# Fitting an antibody to a greasy patch among charged side chains

The chosen site on the anti-sigma factor antagonist from Succinatimonas posed a mixed chemical problem. Its largely helical surface combined leucine, isoleucine and phenylalanine with small polar residues, lysines and an arginine. A binder had to cover the nonpolar surface without stranding polar groups away from water. Every structure here was computed, and the effect of each edit was deduced from the predicted interface, not measured.

Target: MKITPENFEKYTILTVEGRVDATTAETFYTQTAEFLEKDNKPLLLDFSNLEYISSAGLRSVLKIAKNCQTKHLFFACFALQKPVADVFKFSGFNTIIKIFADKDSAIASLTC

Starting antibody Fv: VH: QVQLQESGPGLVKPSETLSLTCTVSGYSSDELAILNWIRQPFGKGLEWMGYILQEEITRFNPSLKNRVTISRDTSKNQFSLKLSSVTAADTAVYYCARRDIDTRGEYWGQGTTVTVSS VL: DIQMTQSPSSLSASVGDRVTITCRASQDIDNLLNWYQQKPGKAPKLLIYYTDNLQSGVPSRFSGSGSGTDYTFTISSLQPEDIATYFCQQVYSLPLTFGGGTKLEIK

The predicted pose of the binder on its target:
């Protein structure tokens, strides 16, 4: 599991690669929380290279969403591969987390 | 066995705040769950009011026009509903419900009738 | 808001009959539709989630099908204990919305 940051003036994009499972979910959360605390900006997660997410991973996404909500910062995920999108859909996370089809749609939502 | 029980006053005066608590008893898993409030006015269908998750993220029915607050007290295994500025239209049976994400267990309270009357 | 139009509003059938109830959503809900049973004086009980998945402990005579905007709930052989009101619910988008219900009675 690898996280690659892109820090823009008005937001941060984190590209998440590989798997977020029971063995990596805590690392995913702590690294993401560290970027959020440092930059204190709207946060977008690029899931285009995320191959798998477990319930432990979903719990980490929820913790990140709560941190952003507490700071009044926009949070969203985008470009989910179908297996991961199905996990979000069948867990009900489609009503909890903002999800966009692609990067451009996610960025456009920041200005609305 | 996991059981949910609604509690609170059965009679509330107009313009006041309706306050209900859902208590979870028995053993429940530590898995992620969605905790809902749903109501059913007499002679009408079911209306979803909102939910809260274990991480205190909330979502509400916009038809309730920001009158709804849902909160959680994990130390008491409780979650609560407040509905402000009630009218006779808020007279209903109120249910709390839990949906477990992984096991897909679903548990409902028995419901509690709340009447809004002078 | 997504409107759920459920039909019929009431239904009377004999033990052993095949019973069919329908729900139509005002837009595509991507199979994110649940079916509930509510007996008099009791809370709703989930029977079927996400169109066609049977909830644990629910008898196999209950089934669901459909896609897009049109969904169907079926009892293959009606039993006396199936007297209830049945509701559909979409879980595609907030607010979560229910159909108006179908009251099922035994002749």

H: and L: mark the antibody's heavy and light chains, each numbered sequentially, and unprefixed residues belong to the target. Each mutant was built from, and compared with, the best design so far.

## 1. H:p.Leu32Val/H:p.Tyr51Ile

H:Leu32, in CDR-H1, lay against Leu62 and Phe93. H:Tyr51, in CDR-H2, hydrogen-bonded to Thr95 and touched Ile96. Computed binding hardly moved, and the starting design stayed. The valine met Ser55, Arg59 and Phe93, while the isoleucine gave up the hydrogen bonds but kept Ile96. Nonpolar contact may have made up the difference.

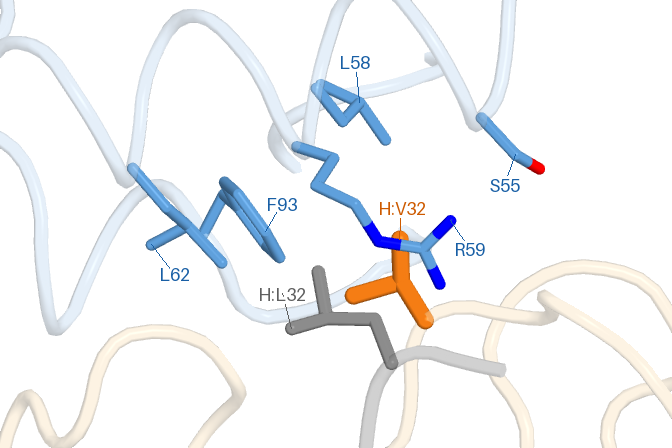
H:p.Leu32Val near Leu62 and Phe93, with the old side chain gray, the new one orange and target residues blue. Throughout, dashed lines are the polar contacts of just the one model drawn; the text goes by what most predictions agree on, which may be fewer bonds.

## 2. H:p.Leu32Asn/H:p.Tyr51Gln/H:p.Ile57Arg/L:p.Leu32Pro

H:Leu32 and H:Tyr51 were edited again, alongside H:Ile57, which covered Leu62, Ala65 and Lys66, and L:Leu32, which leaned on Lys89. This mutant was expected to be a far weaker binder. No reliable pose emerged, so its contacts were unknown. Placing polar groups over a greasy surface, including an arginine near Lys66, was a plausible cause.

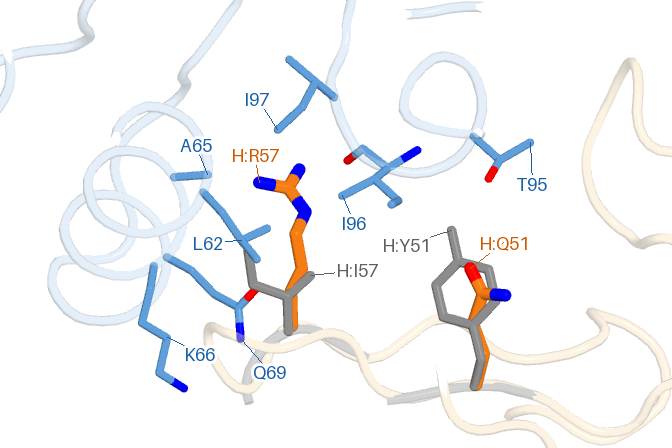
H:p.Ile57Arg and H:p.Tyr51Gln laid onto the earlier pose, near Leu62, Lys66, Thr95 and Ile96.

## 3. H:p.Glu31Asp/H:p.Ile34Phe/H:p.Arg104Pro/L:p.Asn31Tyr

H:Glu31 grazed Arg59, H:Ile34 grazed Ser91 and Ile96, and H:Arg104 brushed Phe90. L:Asn31 had no lasting contact. The edits were predicted to improve binding, and all were carried forward. H:Phe34 settled against Gly92 and Ile96, whereas the other new residues made faint contact or none. Glycine leaves room for a ring to approach the backbone, so the phenylalanine was a likely, though untested, source of the gain.

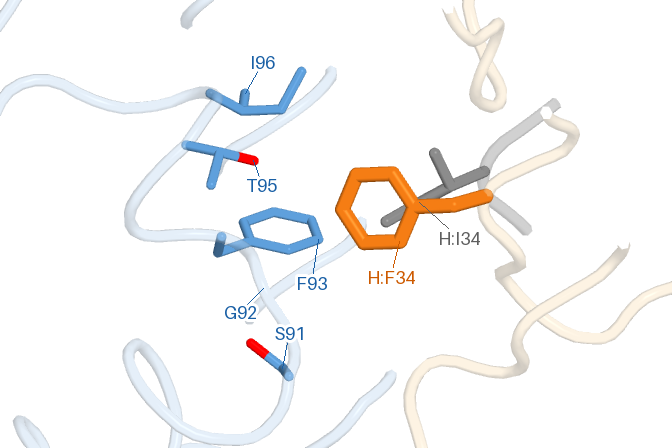
H:p.Ile34Phe beside Ser91, Gly92 and Ile96.

## 4. H:p.Arg59Lys/L:p.Tyr50Lys

H:Arg59 rested on Ile96 and hydrogen-bonded to its backbone, and L:Tyr50, in CDR-L2, did the same with Phe90. Computed binding went down. H:Lys59 only skimmed Thr95 and Ile96, and L:Lys50 touched Phe90 without the hydrogen bond. Lysine apparently could not reproduce the geometry of either flat group.

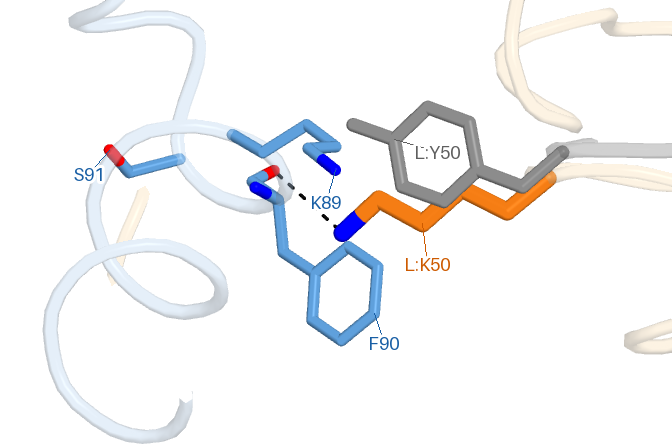
L:p.Tyr50Lys beside Lys89, Phe90 and Ser91.

## 5. H:p.Tyr51Gln/L:p.Tyr50Met

These tyrosines each combined packing with hydrogen bonding, H:Tyr51 at Thr95 and Ile96, and L:Tyr50 at Phe90. Replacing them was predicted to destabilize the complex. The glutamine scarcely reached the target, and the methionine kept only nonpolar contact with Phe90. H:Leu53 and H:Arg59 also lost their packing against Ile96, suggesting that the loosening had spread.

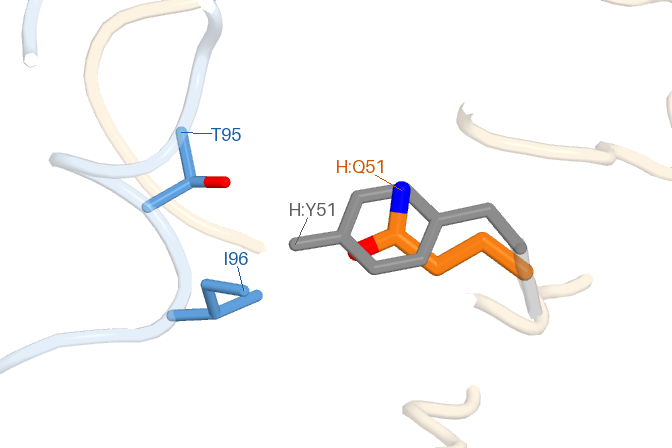
H:p.Tyr51Gln near Thr95 and Ile96.

## 6. H:p.Ile101Val/L:p.Leu96Phe

H:Ile101, in CDR-H3, sat on Ser91 and Phe93, while L:Leu96, in CDR-L3, had no consistent partner. The mutant was expected to be a stronger binder and became the best design so far. The valine made lighter contact, but L:Phe96 now reached Thr95. That added surface may have outweighed the backbone hydrogen bonds lost from H:Tyr51 to Thr95 and from H:Arg99 to Phe90.

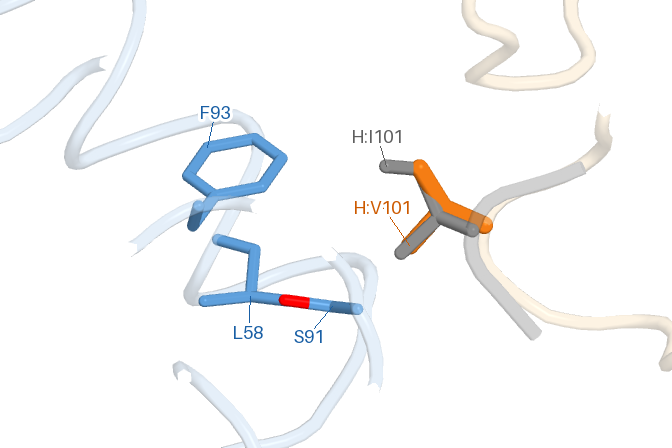
H:p.Ile101Val near Leu58, Ser91 and Phe93.

## 7. H:p.Tyr51Asp/H:p.Arg99Phe/L:p.Leu32Phe/L:p.Tyr92Phe

H:Tyr51 held Thr95 and Ile96, and H:Arg99 hydrogen-bonded to the Ser91 backbone. L:Leu32 covered Lys89 and Phe90, and L:Tyr92 brushed Asn94 and Thr95. Computed binding fell sharply. The pose shifted, with the new phenylalanines gathered around Lys89 and Phe90. H:Asp51 lost the target, and H:Phe34 left Gly92 and Ile96. Extra aromatic contact on one side seemingly could not replace the original fit.

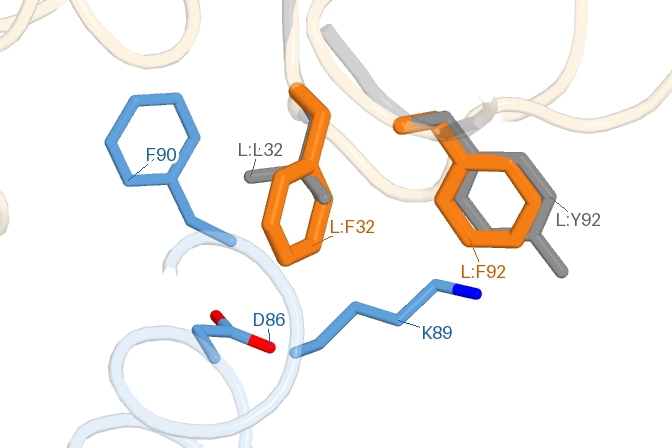
L:p.Leu32Phe and L:p.Tyr92Phe near Asp86, Lys89 and Phe90, with the old binder laid onto the new pose.

## 8. H:p.Asp102Glu/H:p.Pro104Tyr

In CDR-H3, H:Asp102 hydrogen-bonded to Ser55, and H:Pro104 made no regular contact. These edits were predicted to stabilize the complex, and both were kept. The longer glutamate preserved the hydrogen bond and also lay against Ser55, while H:Tyr104 met Phe90. H:Tyr51 regained its bond to the Thr95 backbone. Either edit could have helped, since each added contact without sacrificing any.

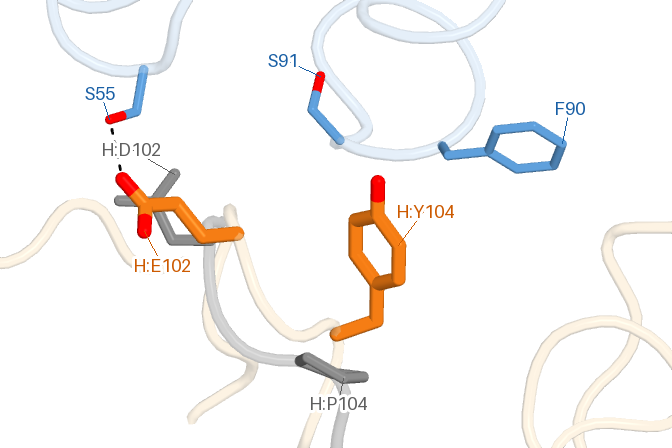
H:p.Asp102Glu and H:p.Pro104Tyr near Ser55, Phe90 and Ser91.

## 9. H:p.Phe34Leu/H:p.Glu102Gly

H:Phe34 covered Gly92 and Ile96, and H:Glu102 engaged Ser55. The pair of edits was predicted to impair binding severely. In a shifted pose, the leucine touched Ser91, the glycine had no partner, and H:Tyr51 lost Thr95 and Ile96, although H:Glu56 gained a salt bridge to Lys66. Shrinking both side chains probably removed supports that had positioned the antibody.

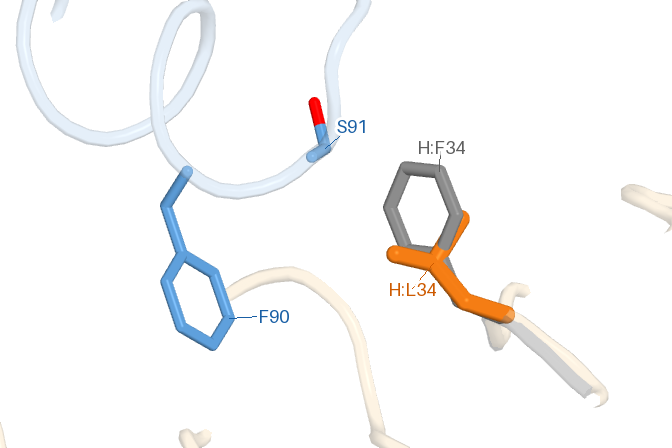
H:p.Phe34Leu near Phe90 and Ser91, with the old binder laid onto the new pose.

## 10. H:p.Leu32Met/H:p.Ile57Leu/H:p.Val101Ile/L:p.Asp30Ser

H:Leu32 touched Phe93, H:Ile57 touched Leu62 and Lys66, and H:Val101 touched Ser91 and Phe93. L:Asp30 formed a salt bridge with Lys89. Predicted binding was about the same, so the edits were not adopted. The nonpolar replacements stayed on the patch, with the methionine extending to Ser55, Leu58 and Arg59. L:Ser30 hydrogen-bonded to Lys89 through both backbone and side chain, suggesting that the salt bridge was dispensable here.

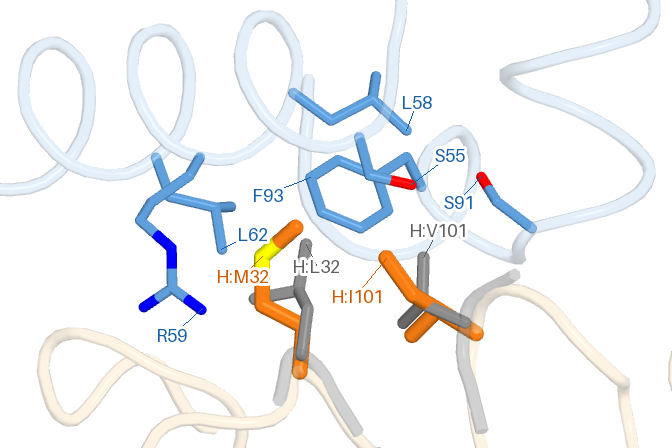
H:p.Leu32Met and H:p.Val101Ile around Leu58, Arg59 and Phe93.

## 11. H:p.Ile57Gln/H:p.Glu102Asn/L:p.Tyr50Val/L:p.Leu94Met

H:Ile57 spanned Leu62 and Lys66, H:Glu102 and L:Tyr50 hydrogen-bonded to Ser55 and the Phe90 backbone respectively, and L:Leu94 rested on Thr95. A weaker binder was expected from this combination. Both hydrogen bonds disappeared, the methionine missed Thr95, and the glutamine traded Lys66 for Ile96. The cost may have been shared among these losses.

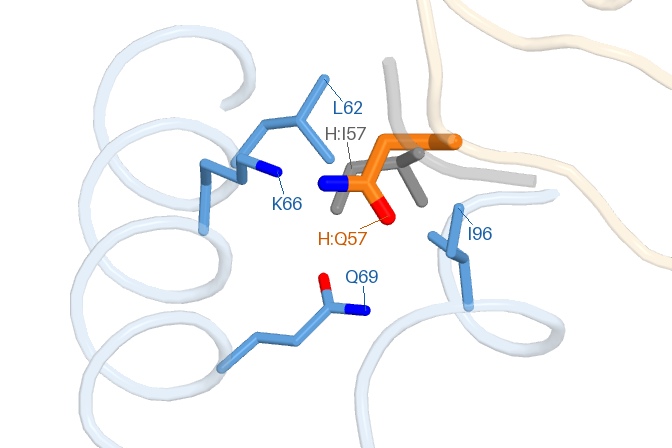
H:p.Ile57Gln near Leu62, Lys66 and Ile96.

## 12. H:p.Asp30Glu/H:p.Leu32Ala/L:p.Leu32Val/L:p.Phe96Ser

The H:Asp30 backbone hydrogen-bonded to the target's Arg59. H:Leu32 met Phe93, L:Leu32 met Lys89 and Phe90, and L:Phe96 met Thr95. Computed binding went down steeply. H:Glu30 and H:Ala32 merely grazed Arg59, L:Val32 kept only Lys89, and L:Ser96 fell short of the target. Trimming nonpolar side chains across both chains probably left too much of the site uncovered.

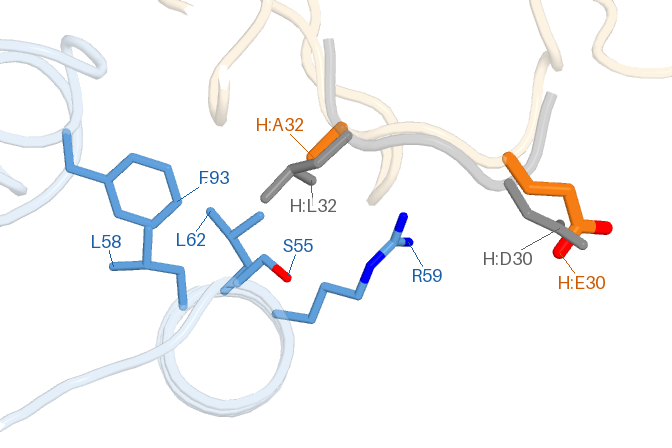
H:p.Leu32Ala and H:p.Asp30Glu near Arg59, Leu62 and Phe93.

## 13. H:p.Phe34Tyr/H:p.Tyr104Gly

H:Phe34 lay on Gly92 and Ile96, and H:Tyr104 lay on Phe90. The mutant was predicted to destabilize the complex. H:Tyr34 added hydrogen bonds to the Ser91 and Gly92 backbone, but H:Gly104 abandoned Phe90, and H:Tyr51 lost Ile96 and its bond to the Thr95 backbone. The hydroxyl may have disturbed the neighbouring fit, or the missing ring may have cost more than the new bonds gave.

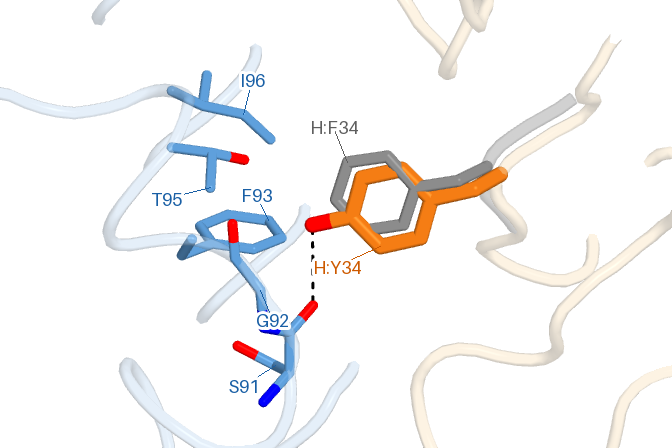
H:p.Phe34Tyr beside Ser91, Gly92 and Ile96.

## 14. H:p.Tyr51Val/H:p.Ile57Pro

Within CDR-H2, H:Tyr51 gripped Thr95 and Ile96 while H:Ile57 covered Leu62 and Lys66. The result was expected to be a much weaker binder. Unlike the isoleucine in mutant 1, valine at H:51 did not reach Ile96. The proline touched Ile96 in place of Leu62 and Lys66, and H:Glu55 lost Lys66 too. Shorter reach and a constrained backbone could both have contributed.

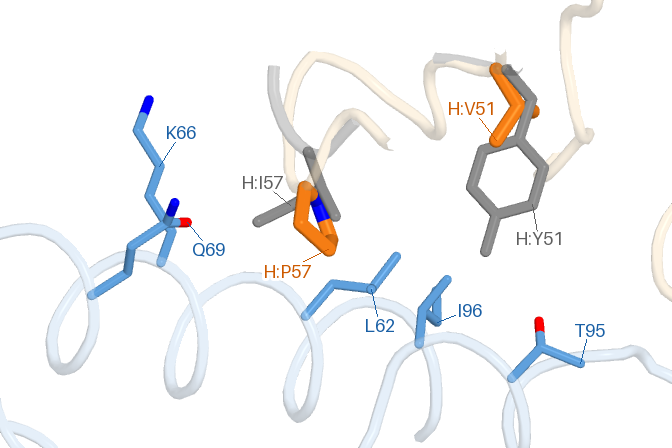
H:p.Ile57Pro and H:p.Tyr51Val near Leu62, Lys66, Thr95 and Ile96.

## 15. H:p.Phe34Tyr/H:p.Arg59Lys/H:p.Val101Ile/H:p.Tyr104Gly

The edits at H:Phe34 and H:Tyr104 were repeated, together with edits at H:Arg59, which hydrogen-bonded to the Thr95 and Ile96 backbone, and H:Val101, which touched Ser91 and Phe93. They were predicted to impair binding. The isoleucine kept the valine's partners, and H:Tyr34 bonded to the backbone from Ser91 to Phe93. However, the lysine made only glancing contact, the glycine made none, and H:Tyr51 again lost Ile96. The new bonds apparently did not cover those losses.

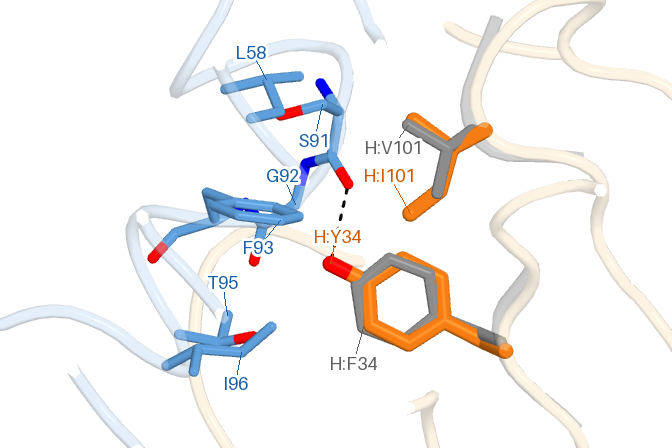
H:p.Phe34Tyr and H:p.Val101Ile near Ser91, Gly92, Phe93 and Ile96.

## 16. H:p.Leu53Val/L:p.Leu94Pro

H:Leu53 nestled among Leu62, Phe93 and Ile96, and L:Leu94 touched Thr95. Computed binding was essentially unchanged, and the best design so far stood. The valine kept Leu62 and Ile96, and the proline kept Thr95. H:Tyr51 and H:Arg59 lost contact with Ile96, so the contacts did not fully explain the tolerance.

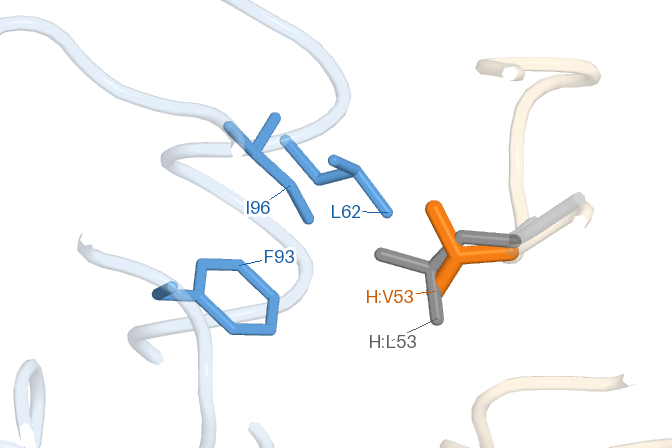
H:p.Leu53Val among Leu62, Phe93 and Ile96.

## What the predictions favored

Mutant 8 was the best overall and was expected to be a far stronger binder than the start. It carried H:p.Glu31Asp/H:p.Ile34Phe/H:p.Ile101Val/H:p.Asp102Glu/H:p.Arg104Tyr/L:p.Asn31Tyr/L:p.Leu96Phe, and its interface was predicted with confidence.

Final design: VH: QVQLQESGPGLVKPSETLSLTCTVSGYSSDDLAFLNWIRQPFGKGLEWMGYILQEEITRFNPSLKNRVTISRDTSKNQFSLKLSSVTAADTAVYYCARRDVETYGEYWGQGTTVTVSS VL: DIQMTQSPSSLSASVGDRVTITCRASQDIDYLLNWYQQKPGKAPKLLIYYTDNLQSGVPSRFSGSGSGTDYTFTISSLQPEDIATYFCQQVYSLPFTFGGGTKLEIK

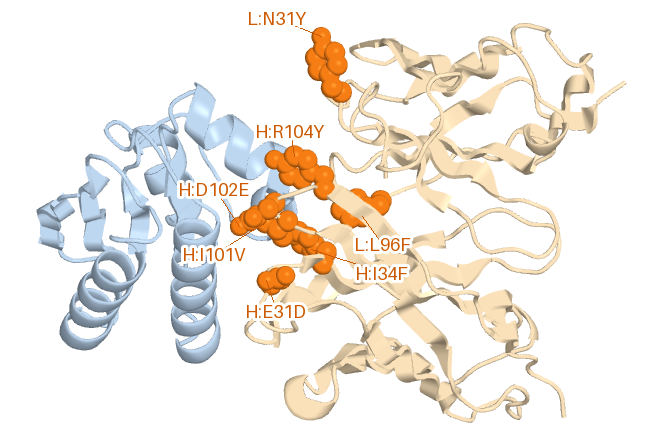
The final complex, with the target pale blue, the binder pale orange and side chains that differ from the start as orange spheres.

Because edits always came in groups, individual preferences remained inferences. The predictions favored medium-sized nonpolar side chains at H:32, H:53, H:57 and H:101 over Leu62, Phe93 and Ile96, with some freedom of shape. They favored rings that reached neighbouring surface: H:Phe34 on Gly92 and Ile96, H:Tyr104 on Phe90, and L:Phe96 on Thr95.

Exposed backbone and hydroxyl groups suited residues that could both pack and hydrogen-bond: H:Tyr51 and H:Arg59 at Thr95 and Ile96, L:Tyr50 at Phe90, and H:Glu102 at Ser55. At Lys89, the models accepted aspartate or serine at L:30, with leucine alongside at L:32.

The combinations to avoid, by prediction, put polar groups or proline at H:57, put glutamine, aspartate or valine at H:51, replaced L:Tyr50, swapped H:Arg59 for lysine, or cut contacting side chains back to glycine or alanine. Extra rings or hydrogen bonds did not rescue computed binding when the established fit was lost.